# Substitutions in a minibinder against bacterial peptide deformylase

Target, bacterial peptide deformylase: MAILKICTYPDPVLRKETVAITVFDEKLVKLTEDMAETMYDAPGIGLAAPQIGESLKLVVVSTARREDSKQEYMVMANPEIVEKEESQVDEEGCLSVPELLAMVKRYRKIKVNYQDINGEPCSMTVEDRFAVVLQHEIDHLNGILFLDHLSSLKRNLYKKKVKKWFLPR

Starting binder: SNNMRQLAEPIAVEYRGRRYLGSLLEDDDGNYRAAATKNGPGYRHYIDYRREELPNAPRASDAELERLFIAALDQ

The two are predicted to dock like this:
């Protein structure tokens, strides 16, 4: 397993159109294993393929309890939110949007259709923080960062901050 | 059903040679969460507190906040 480079705003790969997974082979397994290792090393609860430079409809999400020793995760290929209910506000951060934590409004309860690592169709209904994580990761597959949900003032302050990181000196 | 809010701007915390962002949050019931993260949708190292356990939370200094976030990271 390998630690992959995480792409950060404003890297254009984070905005590129993604393609569906149609081949469920050992190459895909290897990619998800590397993504999961990268997620756990960060540490993170979720990671989407665009964040590691792959324009694929693929996410990994931690299913481990808060304890340290298990690196359990699930693979979601081609995920699609098909039901959405209620709202909640919670704090989000993103490995691809460094140095920012902000409050974001999301659906509280969602139903997601997806395929597992073997390409088998799956469905799950999730709520609360796990629903936040899945909406966050699925946004990446549509070229959307949590930054995009913020007020224009907060978003523009962050963009200005990042510009300074790339200036000489 | 609960809506969280930040009680203060997140602060940076060094823990075992790595940089985290710490945040003190309040839920609709007035209880607190001290959380620290490596700036992702990621593992949240956090401790939940009842309101009476952190009576100074609304006015916590950066030093007090750092202690809460280090405690969360030790989880």

All structures and binding effects described here are predicted by computation, not measured.

Step 1. The starting binder is the first reference. Leucine in place of its Arg5 leaves predicted binding about the same, so the reference stands. Both side chains only graze the target's Met103, which suggests that this loop position contributes little.

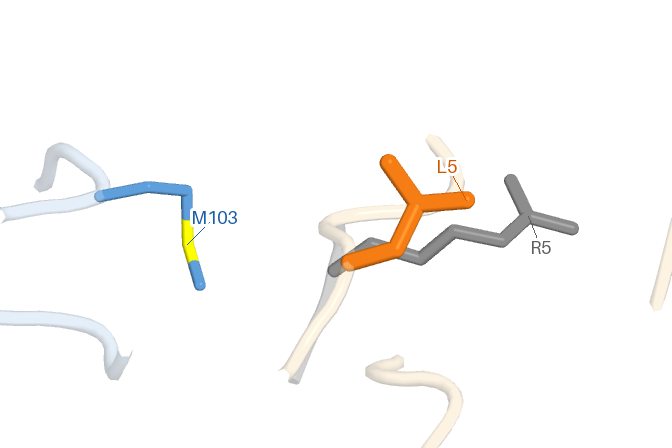
Leucine in place of Arg5 near target Met103, with the old side chain gray, the new one orange and target residues blue. Here and below, any dashes link polar atoms that lie close in one sampled model; only those that persist from model to model count as bonds in the text.

Step 2. Glutamate in place of Arg44 makes no appreciable difference to predicted binding and is not kept. The loop arginine brushes target Ile45, Arg66 and Arg129, while glutamate rests against Ile45. Charge reversal may matter little because the original contacts are so light.

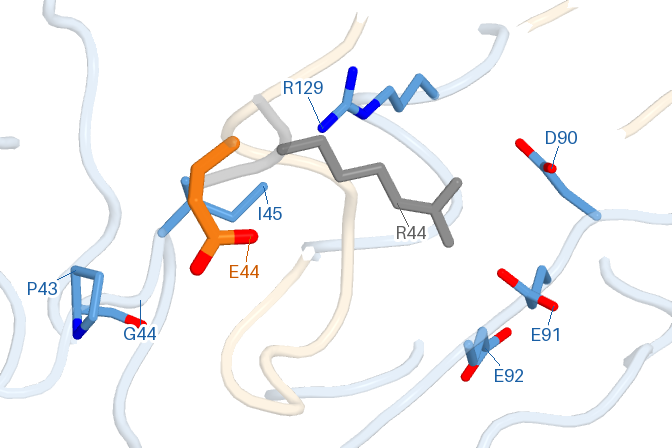
Glutamate in place of Arg44, with target Ile45, Glu91 and Arg129.

Step 3. Arginine in place of Gln6 gives a better predicted binder, which becomes the reference. Like glutamine, this loop arginine hydrogen-bonds to the backbone of target Leu101 and lies against Met103. However, the hydrogen bond to target Glu91 becomes a salt bridge, and this pairing of charges probably explains the gain.

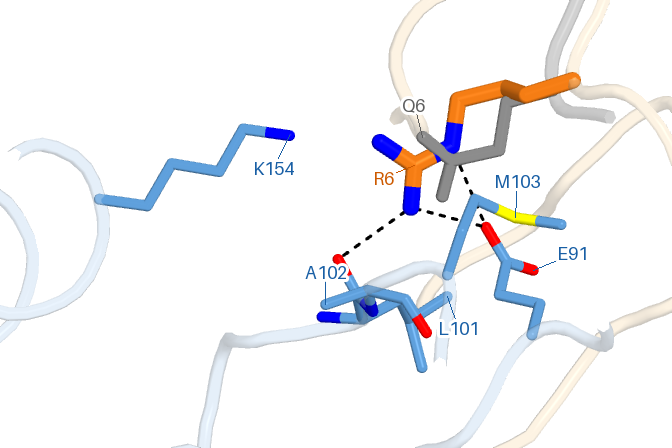
Arginine in place of Gln6, with target Glu91, Leu101 and Met103.

Step 4. Methionine in place of Leu21 and serine in place of Gln75 are together predicted to weaken binding, and the reference is unchanged. On the binder's second strand, Leu21 touches target Glu99 and Leu101, whereas methionine retains only Leu101. The terminal serine adds a backbone hydrogen bond to target Arg66. Lost packing may outweigh that bond, though the two effects cannot be separated.

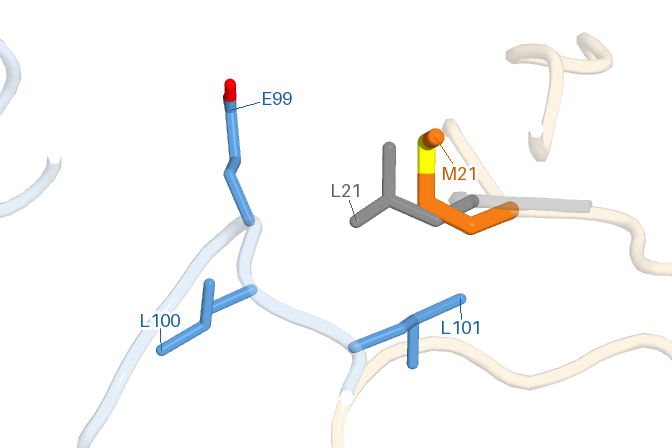
Methionine in place of Leu21, with target Glu99, Leu100 and Leu101.

Step 5. With phenylalanine in place of Pro10 and asparagine in place of Ser23, the design is a far poorer predicted binder and is set aside. In the reference, the loop proline sits against target Leu101, and the strand serine hydrogen-bonds to target Glu91. The variant cannot be placed reliably on the target, so crowding by either larger side chain is only a conjecture.

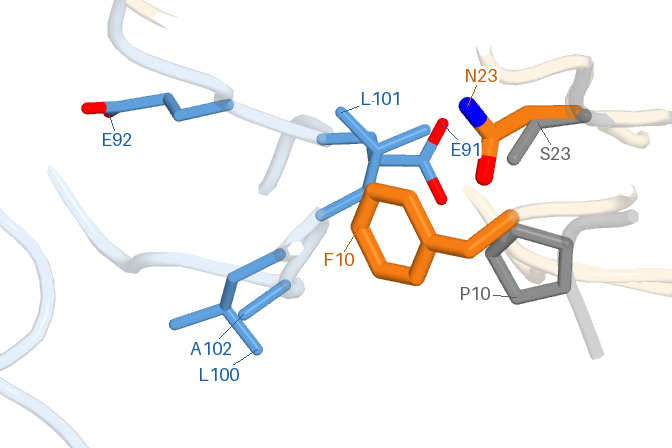
Phenylalanine in place of Pro10 and asparagine in place of Ser23, overlaid on the reference pose near target Glu91 and Leu101.

Step 6. Tryptophan in place of Leu25, glutamate in place of Tyr43 and phenylalanine in place of Tyr46 are predicted to weaken binding greatly. None is kept. In the reference, binder Leu25 and Tyr43 contact target Glu91, and Tyr46 contacts target Arg66. Added bulk or negative charge beside Glu91 could be responsible, but the variant's position is too uncertain to tell.

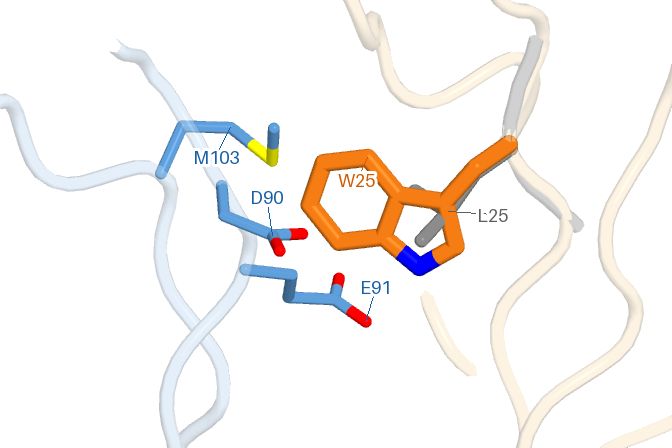
Tryptophan in place of Leu25, overlaid on the reference pose near target Asp90, Glu91 and Met103.

Step 7. Arginine in place of Asn2, phenylalanine in place of Asn39 and tryptophan in place of Tyr43 make a poorer predicted binder, so all three loop substitutions are dropped. Binder Arg2 loses asparagine's hydrogen bond to target Gln88 and approaches the similarly charged Arg108. Binder Trp43 loses tyrosine's hydrogen bond to target Glu91. These costs may exceed any benefit from Phe39, which extends packing from target Cys94 to Gly44, Gly46 and Leu95.

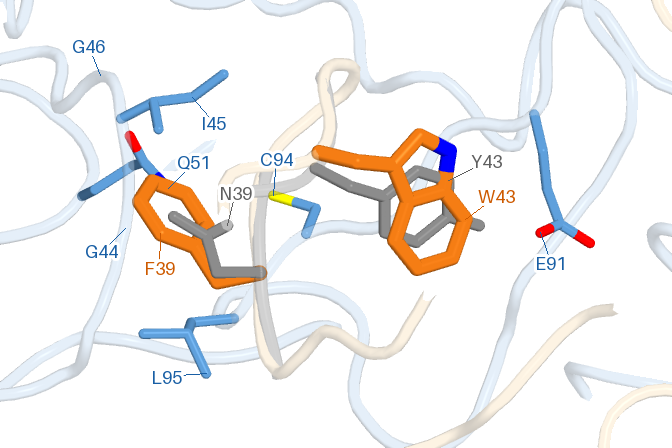
Phenylalanine in place of Asn39 and tryptophan in place of Tyr43, with target Gly44, Gly46, Glu91, Cys94 and Leu95.

Step 8. Serine in place of Arg19 and isoleucine in place of Leu25, both on the second strand, are predicted to weaken binding sharply and are discarded. Serine gives up a salt bridge to target Glu99 and finds no lasting partner, while isoleucine still touches target Glu91. The bridge is the visible loss, but neither substitution is tested alone.

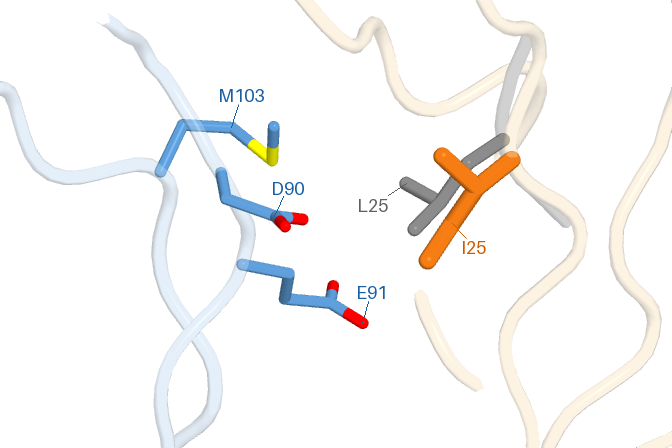
Isoleucine in place of Leu25, with target Asp90, Glu91 and Met103.

Step 9. Isoleucine in place of Lys38 and methionine in place of Gly42 are predicted to strengthen binding, and both enter the reference. Packing by binder residue 38 moves from target Ala42 to Pro43. In the same binder loop, glycine scarcely reaches target Ile45, whereas methionine lies against Asp90, Arg129, Val132 and Val133. Filling this partly hydrophobic site plausibly helps, although isoleucine may share the credit. Binder Gly40 also gains a backbone hydrogen bond to target Ile45.

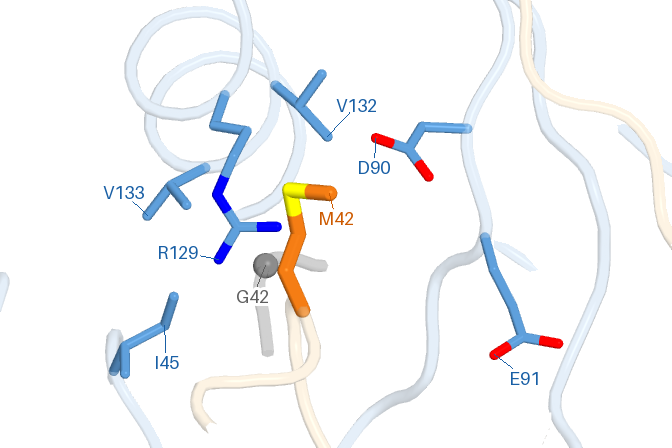
Methionine in place of Gly42, with target Asp90, Arg129, Val132 and Val133.

Step 10. Methionine in place of Arg6, with phenylalanine in place of Tyr43, yields a much poorer predicted binder, and the reference stands. Methionine still touches the target but forfeits the salt bridge to Glu91 and the hydrogen bond to Leu101. Phenylalanine, lacking tyrosine's hydroxyl, loses the hydrogen bond to target Asp90, along with most of its packing. Both losses probably contribute.

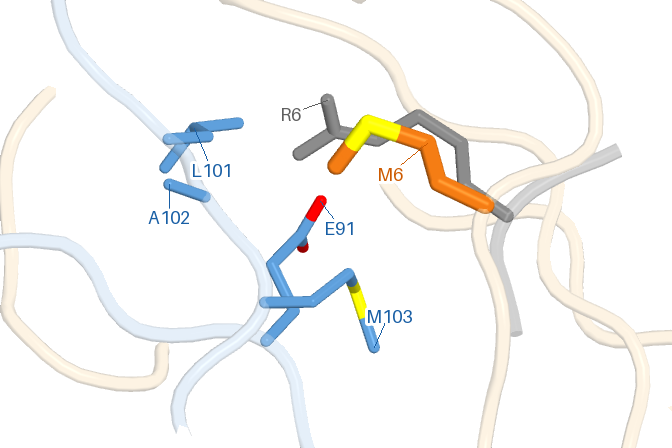
Methionine in place of Arg6, with target Glu91, Leu101, Ala102 and Met103.

Step 11. With methionine in place of Leu21, valine in place of Thr37 and serine in place of Gln75, the design is a better predicted binder and becomes the reference. Binder strand residues 21 and 37 touch target Leu101 before and after, and Ser75 adds a backbone hydrogen bond to target Arg66. Binder Arg19 loses its salt bridge, which is therefore dispensable here. Nonpolar valine may suit Leu101 better than threonine does. Yet the reference has changed since step 4 tested the other two substitutions, so valine cannot take sole credit.

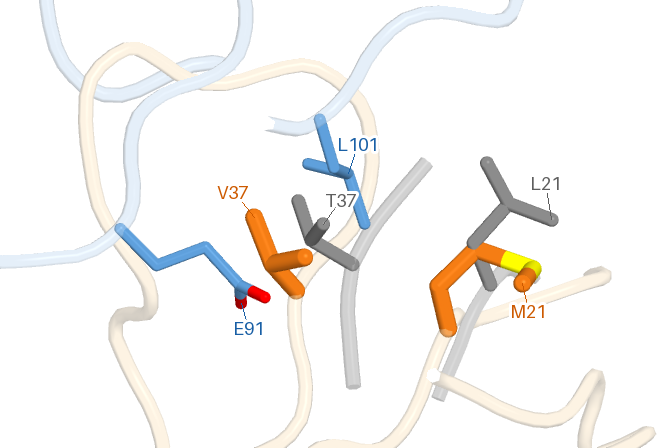
Methionine in place of Leu21 and valine in place of Thr37, with target Glu91 and Leu101.

Step 12. Tyrosine in place of Arg33 and isoleucine in place of Gly40 are predicted to weaken binding severely, and neither is retained. Tyrosine removes a positive charge near target Arg129, but the binder shifts and neither new residue holds a target contact. The backbone hydrogen bond from binder Gly40 to target Ile45 disappears, perhaps because the loop needs glycine's small size or flexibility.

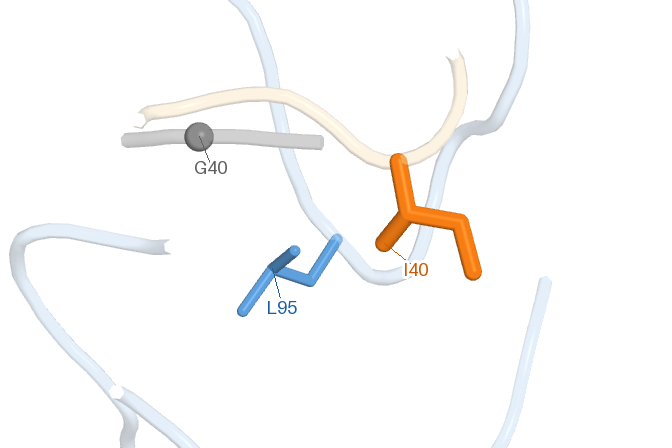
Isoleucine in place of Gly40 near target Leu95, with the reference binder overlaid on the new pose.

Step 13. Phenylalanine in place of Arg6 produces a far poorer predicted binder, so arginine stays. The ring lies against target Glu91 and Met103 but supplies neither the salt bridge nor the hydrogen bond to Leu101. Taken with steps 3 and 10, this suggests that packing cannot replace arginine's polar contacts.

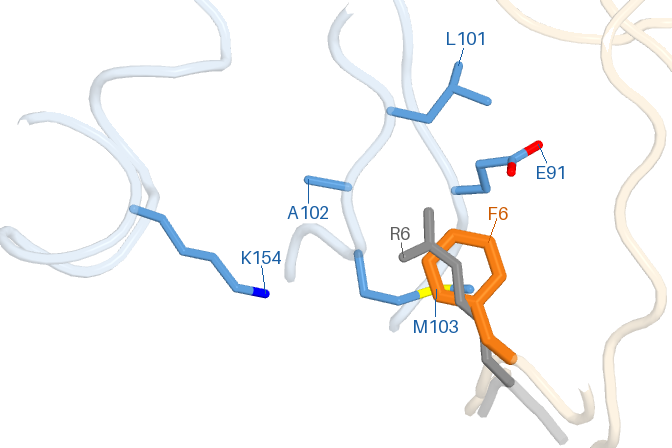
Phenylalanine in place of Arg6, with target Glu91, Leu101 and Met103.

Step 14. Aspartate in place of Ser23 is predicted to weaken binding greatly and is not adopted. Serine hydrogen-bonds to target Glu91, where aspartate would bring two negative charges together. Repulsion is a reasonable inference, although no dependable model of the variant complex emerges.

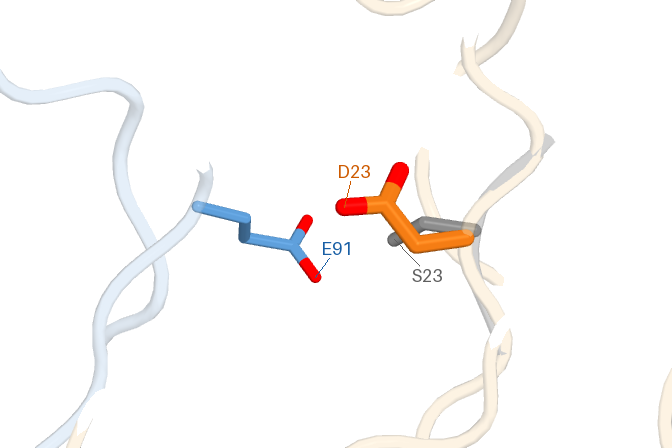
Aspartate in place of Ser23, overlaid on the reference pose near target Glu91.

Step 15. Leucine in place of Met4, histidine in place of Pro41 and tyrosine in place of Met42 give a much poorer predicted binder, leaving the reference unchanged. Leucine keeps the backbone hydrogen bond to target Val89 but loses packing against Asp90. Histidine retains target Ile45 while losing Gly93, Val133 and His136. Tyrosine hydrogen-bonds to target Asp90 but leaves Val132 and Val133. Lost hydrophobic packing is a likely cause, though no single substitution can be blamed.

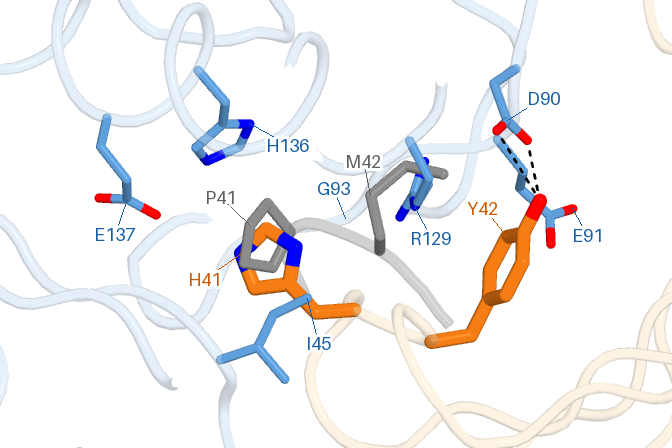
Histidine in place of Pro41 and tyrosine in place of Met42, with target Ile45, Asp90, Gly93, Arg129 and His136.

The best design is the reference from step 11, a far better predicted binder than the starting sequence. Its new residues are Arg6, Met21, Val37, Ile38, Met42 and Ser75.

Final binder: SNNMRRLAEPIAVEYRGRRYMGSLLEDDDGNYRAAAVINGPMYRHYIDYRREELPNAPRASDAELERLFIAALDS

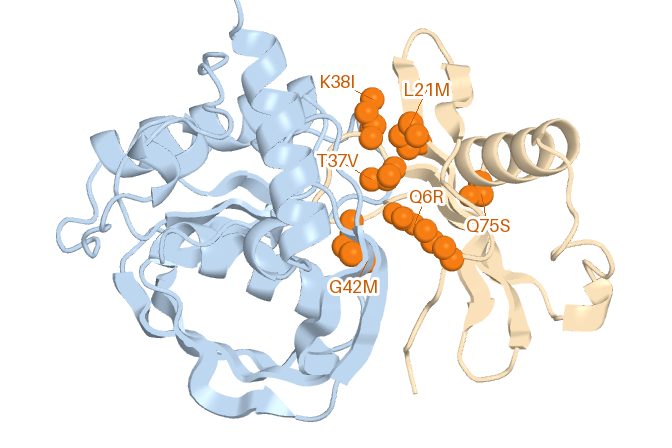
The final complex, with the target pale blue, the binder pale orange and side chains that differ from the start as orange spheres.

The predictions favor a binder that complements the target's acidic Asp90 and Glu91. The clearest preference is for arginine at binder position 6, which pairs with Glu91. Serine at 23 and tyrosine at 43 add uncharged hydrogen-bonding partners, while binder residues 2 to 4 hold the backbone of target Val89.

They also favor nonpolar contacts, although this evidence comes from combined substitutions. Binder Pro10, Met21 and Val37 meet target Leu101, and binder Ile38 meets target Pro43. The binder loop Gly40–Pro41–Met42 combines backbone hydrogen bonds with packing against target Ile45, Val132, Val133 and His136. The predictions disfavor hydrophobic replacements for binder Arg6 and negative charge at position 23. Less certainly, they argue against bulk at position 40, aromatic rings at 41 and 42, and loss of the hydroxyl at 43.